Biochemist: The target is a GatB/YqeY domain-containing protein.

Target sequence: MSLKDELLADMKEAMKNGDKQKLSVIRMTRAAIKNVEIEESKDLSDDELIEVLAKEVKQRRESIEEYKKAGQEDTVEELKEEINILEEYLPEQLSEEELVDLVEEVIADVGAEDMSDMGKVMGAIMPKVKGRADGSKVNELVRERLQ

Starting minibinder: SSFSSREREIIRKIIDEIIEYLDRRASRAFEEYREARLREARFRRGGGSSRPVERKVKRLAKRLKEIDDGYDALEDIIERFLS

Predicted starting complex, target first:
């Protein structure tokens, strides 16, 4: 069963169960997928769908920071719940400890020593964390280790 | 009152086409709504508000509700004619 088929099946199940929050997240996800498919004039593969979902999670994490600054805690909690639902369709998320271990491993593997190697490290690590970790957190961890 | 296997297949395909249509209408509306909501939040953080931004948020919310009503109508059709 493809990821698109799973989303459609889950949408119908959410309708039946009256799960308004999950239904809303699935509808928003399907809309985001459709927008990309229209712009690129193609059906997306499961790997490409994972990229769309990861972008949706990233956008919500960024919005959470803005809503925190604006004091809108109800919206912050709503976005956290949406992220939890979206992550059900993504690969298993890396813990902070696992991510740190992976960052240090990649830095060692590519022989990175300082910030001039930042691009080399990011190019090697991003495929390994795709859909499994927040890209801004990965960037932060690499930067901390490269000074 | 019951539908044949072929009739149910045709009805499902029609429903799928309507879902596709609703998805197309929603494809940019959710993104526009999210962006407008964030812009509104930024104004409120500065201690103010903007009537044009608030109106845009309401307009987009109304559009999304109309799309949601379309999905709700499909849910009723599925339950009534295909269950």
């Amino acid at each position: 069963m493809s990821l698109k088929d799973e989303l459609l099946a889950d949408m119908k199940e959410a309708m039946k169960n009256g799960d308004k929050q999950k239904l809303s997240v699935i509808r928003m996800t399907r809309a985001a997928i459709k927008n990309v498919e229209i712009e690129e004039s193609k059906d997306l593969s499961d790997d490409e769908l994972i990229e769309v979902l990861a972008k949706e999670v990233k956008q919500r994490r960024e919005s959470i920071e803005e809503y925190k600054k604006a004091g809108q805690e109800d919206t912050v909690e709503e976005l956290k719940e949406e992220i939890n639902i979206l992550e059900e369709y993504l690969p298993e998320q890396l813990s902070e400890e696992e991510l740190v271990d992976l960052v240090e491993e990649v830095i060692a593997d590519v022989g990175a020593e300082d910030m001039s190697d930042m691009g080399k490290v990011m190019g090697a690590i991003m495929p390994k964390v795709k859909g499994r970790a927040d890209g801004s957190k990965v960037n932060e961890l690499v930067r901390e280790r490269l000074q | 009152s019951s539908f044949s296997s072929r009739e149910r297949e045709i009805i499902r395909k029609i429903i799928d086409e309507i879902i596709e249509y609703l998805d197309r209408r929603a494809s940019r509306a959710f993104e526009e709504y999210r962006e407008a909501r964030l812009r509104e939040a930024r104004f409120r953080r500065g201690g103010g508000s903007s009537r044009p931004v608030e109106r845009k948020v309401k307009r987009l919310a109304k559009r999304l509700k109309e799309i949601d009503d379309g999905y709700d109508a499909l849910e009723d059709i599925i339950e009534r004619f295909l269950s």

Structural biologist: All structures and effects on binding here are computed, with nothing measured in an assay.

Biochemist: What is the effect of the binder replacement D16→S on recognition of the target?

Structural biologist: Predicted recognition suffers badly, and the binder no longer has a reliable placement. D16, in its first helix, has no steady target contact to lose, so the contacts don't explain this. The starting design remains the running best.

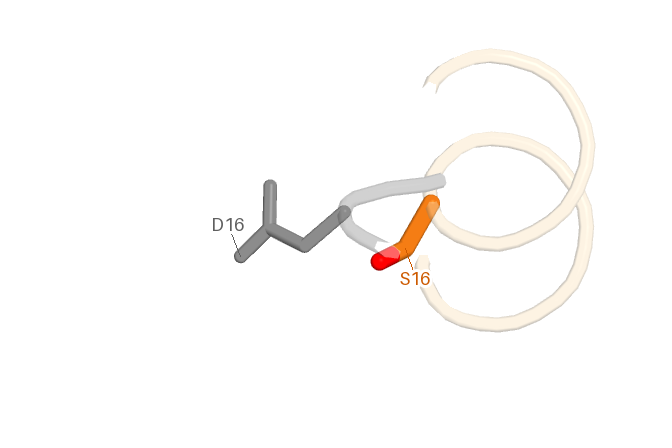
D16→S, with no target residue near enough to draw; close-ups show old side chains in gray, new ones in orange and target residues in blue. Dashes in these pictures mark polar contacts in a single prediction; the text follows the consensus of the predictions, so the two can differ.

Biochemist: Does I19→V/E20→L/R34→H compromise recognition?

Structural biologist: Yes, predicted recognition is compromised, and the docking becomes uncertain. In the running best, I19 rests against target L8 and M11, E20 pairs with target K34, and R34 pairs with target E56 and hydrogen-bonds to Q59. Shortening one side chain and removing two charges could each contribute.

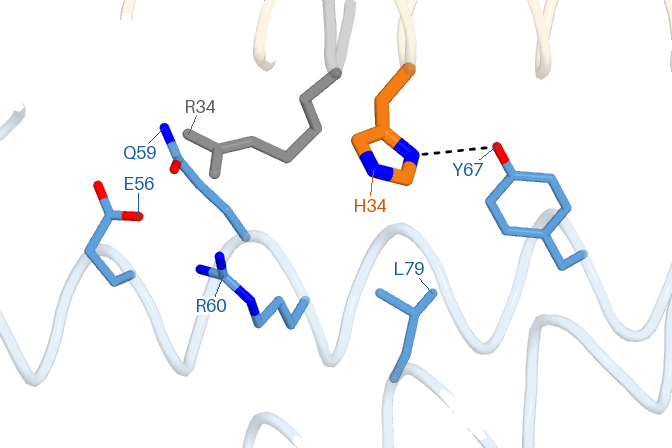
R34→H, with target E56, Q59, R60, Y67 and L79.

Biochemist: How would E31→R/R37→Q/Y71→F change the interaction?

Structural biologist: It would weaken it greatly, by prediction, leaving no dependable binding arrangement. Binder E31 only grazes target N35, R37 hydrogen-bonds to target T75, and Y71, in the second helix, lies against target M11 and R27. The charge reversal, charge loss and missing hydroxyl can't be judged separately.

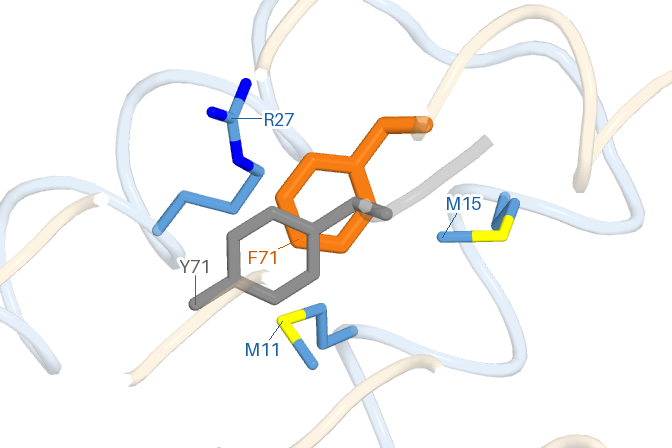
Y71→F, with target M11, M15 and R27.

Biochemist: Assess whether S27→R/A41→N/R45→S damages binding.

Structural biologist: It does; predicted binding suffers severely, and the complex is poorly defined. Binder S27 sits against target K34 and N35, where arginine might bring crowding and repulsion. Binder A41 touches target Y67, and R45 has a salt bridge to target E66 that serine cannot make. Any of these could matter.

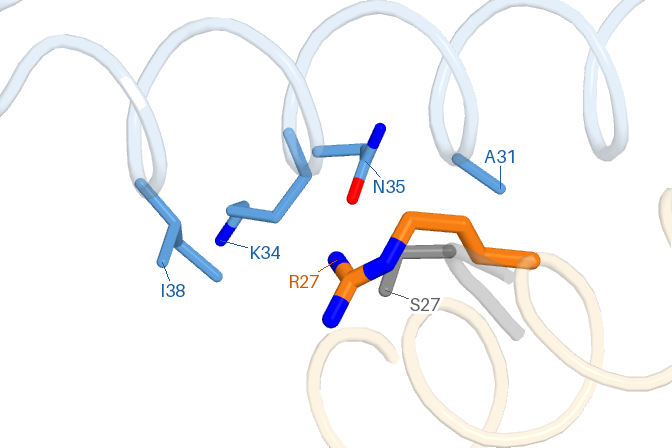
S27→R, with target A31, K34, N35 and I38.

Biochemist: What does R28→N/R44→N do to recognition?

Structural biologist: Predicted recognition looks essentially the same. Binder position 28 trades a salt bridge with target E39 for a glancing contact with N35, while position 44 brushes target Q72 either way. That bridge seems dispensable, but with no gain, the starting design stays.

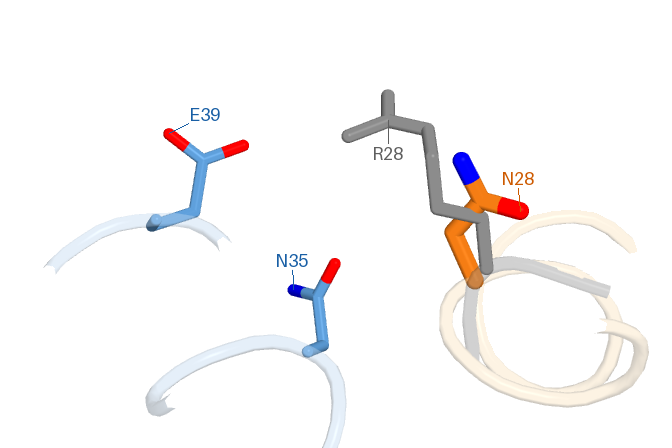
R28→N, with target N35 and E39.

Biochemist: Does R12→D compromise recognition?

Structural biologist: No, predicted recognition improves. The arginine, in the binder's first helix, has no lasting target contact, whereas aspartate forms a salt bridge with target K12. Offering that lysine an opposite charge plausibly explains the gain, even though binder R24 stops resting on target K34. This becomes the running best.

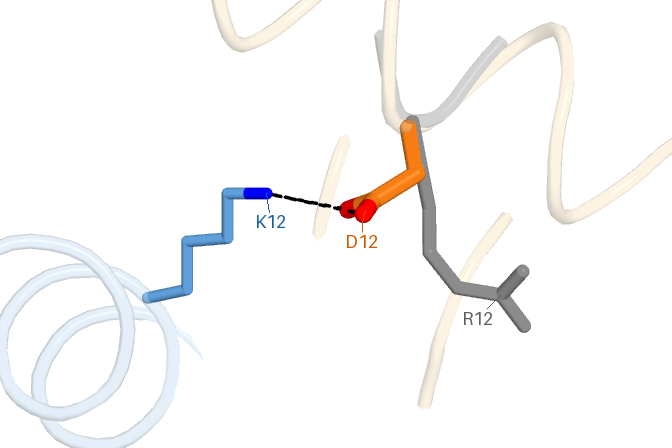
R12→D beside target K12, with the old binder laid onto the new pose.

Biochemist: How would I19→L/I78→V change the interaction?

Structural biologist: It should strengthen it, according to the prediction. Binder position 19 goes from touching target L8, M11 and K12 to just M11, and position 78 keeps target M15 while releasing K16. Elsewhere, binder D23 settles against target K34 and D72 pairs with target R27. The pair may seat the helices better, and both replacements are carried forward.

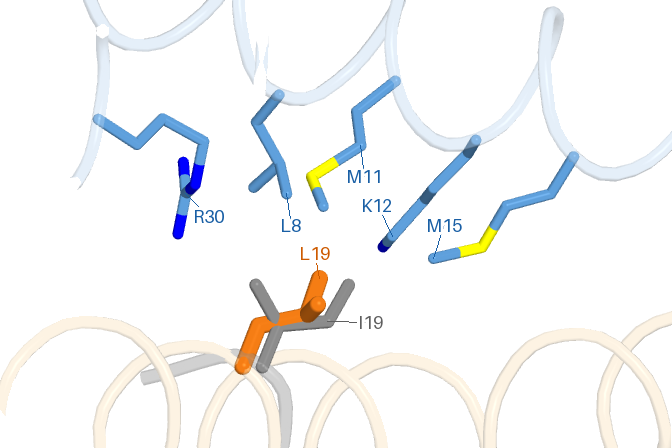
I19→L, with target L8, M11, K12, M15 and R30.

Biochemist: Assess whether A26→K/D68→E/D72→P damages binding.

Structural biologist: It does; predicted binding falls sharply, with no trustworthy placement. Binder D68 and D72 both form salt bridges with target R27 in the running best. Proline removes one charge and may distort the second helix, while glutamate repositions the other. Lysine also adds bulk where binder A26 skims target A31, so the cause is unresolved.

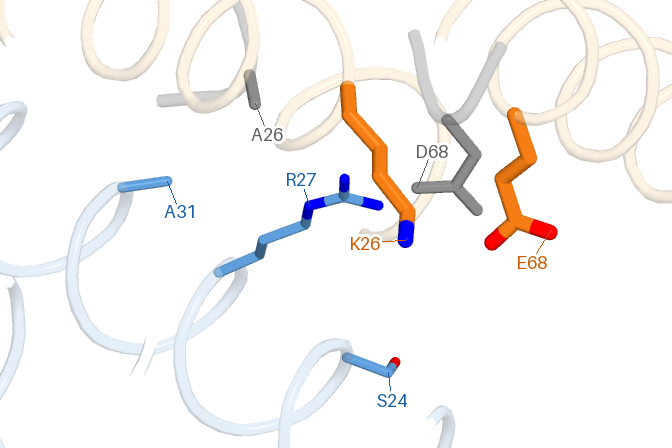
A26→K and D68→E, with target S24, R27 and A31.

Biochemist: How does R34→W affect recognition?

Structural biologist: Predicted recognition suffers greatly. The binder's arginine pairs with target E56 and hydrogen-bonds to Q59, despite the nearby positive R60. Tryptophan merely leans on target S63. Binder F30 also loses target R27, and R37 loses its bond to target T75. This polar patch seems to suit a flexible, charged side chain better than a bulky ring.

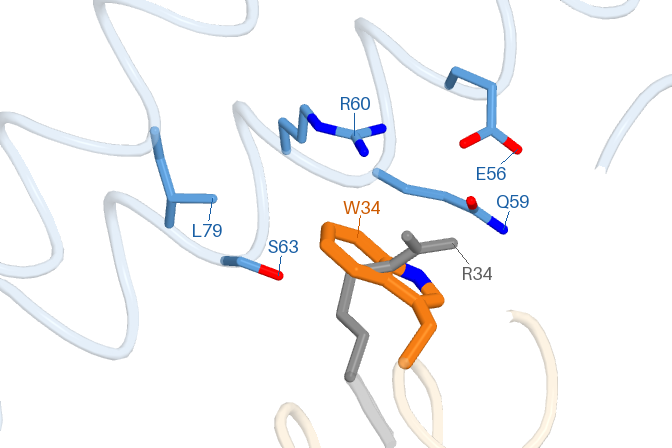
R34→W, with target E56, Q59, R60, S63 and L79.

Biochemist: Does D12→Y/R24→Y/L38→V compromise recognition?

Structural biologist: Yes, the prediction is for poorer recognition. Binder Y12 touches target K12 without the salt bridge, and Y24 lies on target I38, no longer setting a positive charge beside K34. Binder V38 keeps target S63, E66 and Y67 but lacks leucine's backbone hydrogen bond to Y67. Binder D68 also loses target R27. The lost polar contacts may outweigh the new packing.

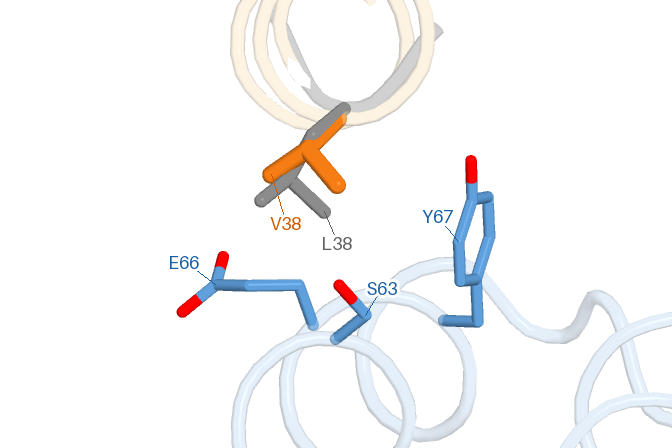
L38→V, with target S63, E66 and Y67.

Biochemist: How would F30→Y/A41→L/E79→Q change the interaction?

Structural biologist: It would strengthen it, the prediction says. Binder Y30 keeps target M28 and A31 but leaves R27. Binder L41 covers target E66 as well as Y67, and Q79 turns a faint contact with target M15 into a hydrogen bond to its backbone. Broader packing and the new bond may both help. All three enter the running best.

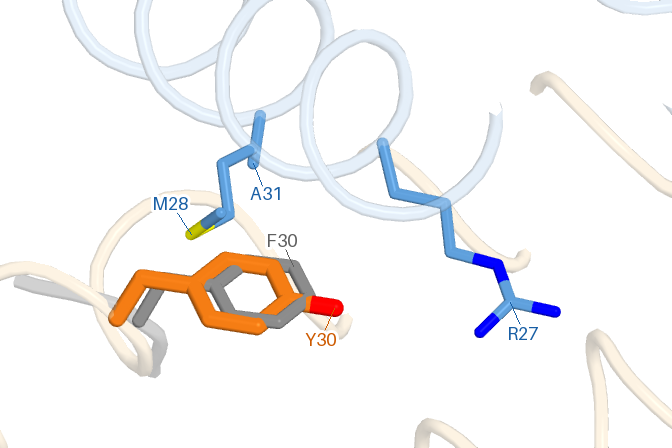
F30→Y, with target R27, M28 and A31.

Biochemist: Assess whether E20→K/D72→E/E75→Y damages binding.

Structural biologist: It doesn't; predicted binding is stable. Binder position 20 gives up its salt bridge to target K34. Binder Y75 loses glutamate's bridge to target K20 but hydrogen-bonds to target R27, while the longer E72 pairs with both. Binder Q79 loses its backbone bond. Gains and losses appear to cancel, and the running best stands.

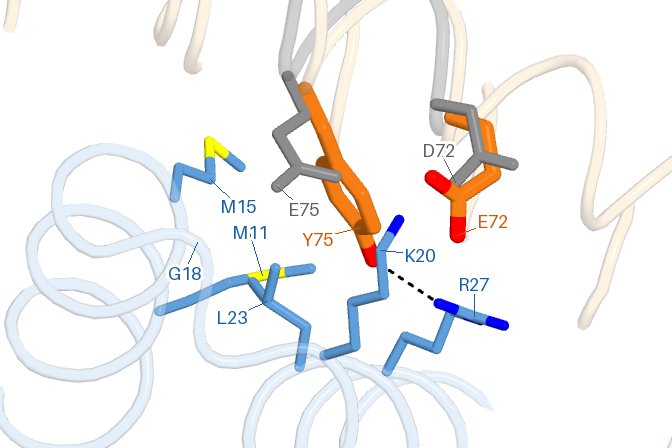
E75→Y and D72→E, with target M11, M15, G18, K20, L23 and R27.

Biochemist: What is the effect of L41→D/E75→Y on recognition?

Structural biologist: Predicted recognition suffers heavily, and the binder shifts. Binder D41 abandons target E66 and Y67, while Y75 loses the bridge to target K20 and bonds to the backbone of G18. Since Y75 is tolerated in the previous design, I suspect the aspartate, which replaces hydrophobic packing with a negative charge near target E66. This design doesn't isolate it, though.

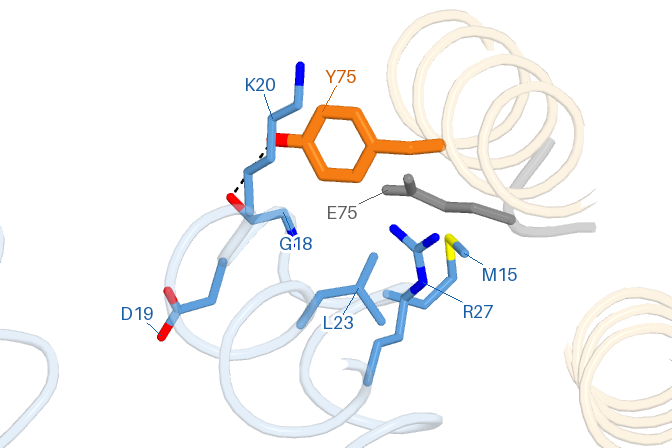
E75→Y, with target M15, G18, D19, K20, L23 and R27.

Biochemist: Does S27→A/E75→A compromise recognition?

Structural biologist: No, predicted recognition is unaffected. Binder A27 fits against target K34 and N35 as serine does. Binder A75 retains target M15 but loses L23 and the K20 salt bridge, and Q79 again loses its backbone bond. Those contacts look nonessential here. Neither replacement is kept.

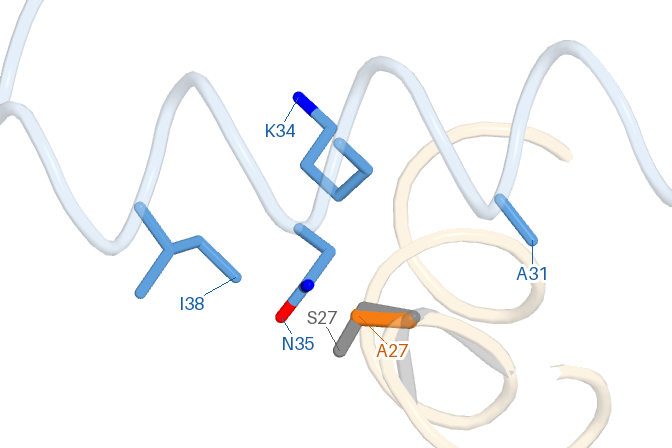
S27→A, with target A31, K34, N35 and I38.

Biochemist: How would D16→A/A26→N change the interaction?

Structural biologist: It is predicted to weaken it. In the running best, binder D16 and D12 both pair with target K12. Alanine only brushes target L8 and K12, and the D12 bridge disappears too. Binder position 26 grazes target A31 either way. Losing the acidic pair is a likely cause, although the asparagine may contribute.

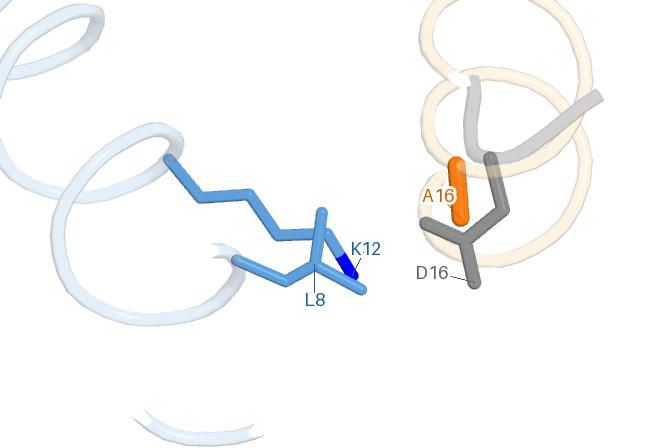
D16→A, with target L8 and K12.

Biochemist: Assess whether S27→A alone damages binding.

Structural biologist: It doesn't; predicted binding holds steady. Alanine preserves the contacts with target K34 and N35, though binder R24 slips off target I38. The serine hydroxyl seems unnecessary, and the running best is unchanged.

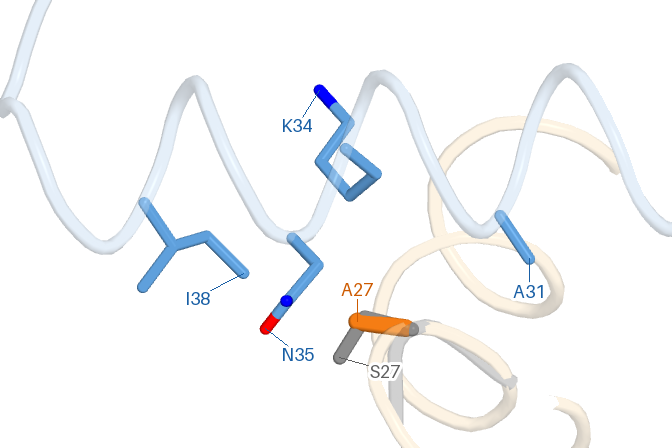
S27→A alone, with target A31, K34, N35 and I38.

Biochemist: Which design is best overall, and what does this target want from a binder?

Structural biologist: The best carries R12→D/I19→L/F30→Y/A41→L/I78→V/E79→Q. It is predicted to bind far better than the start, with a confidently modelled interface.

Final sequence: SSFSSREREIIDKIIDEILEYLDRRASRAYEEYREARLRELRFRRGGGSSRPVERKVKRLAKRLKEIDDGYDALEDIVQRFLS

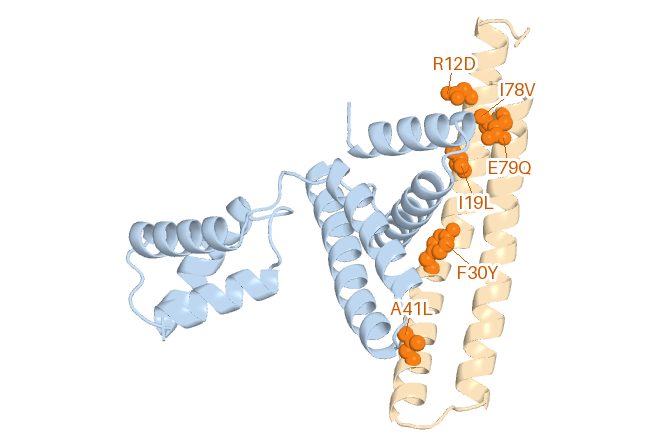
The final complex, with the target pale blue, the binder pale orange and side chains that differ from the start as orange spheres.

Structural biologist: The predictions favor acids facing the target's basic residues: binder D12 and D16 at K12, D23 at R30, and D68 and D72 at R27. Aspartate at binder position 12 is the only gain traced to a single replacement. Toward target E66 the charges reverse, with binder R42 and R45 supplying salt bridges.

They also favor hydrophobic and aromatic packing: binder L19 and Y71 on target M11, V78 on M15, Y30 on M28 and A31, and L38 and L41 on Y67. That support comes from contacts and combined replacements. Binder position 27 accepts serine or alanine, and the salt bridges from positions 28 and 75 appear optional.

The clearest things to avoid are serine at binder position 16 and tryptophan at 34, where arginine remains preferred although it ends up only resting against target Q59. Arginine at 27, aspartate at 41 and proline at 72 are also suspect, but each appears only alongside other replacements.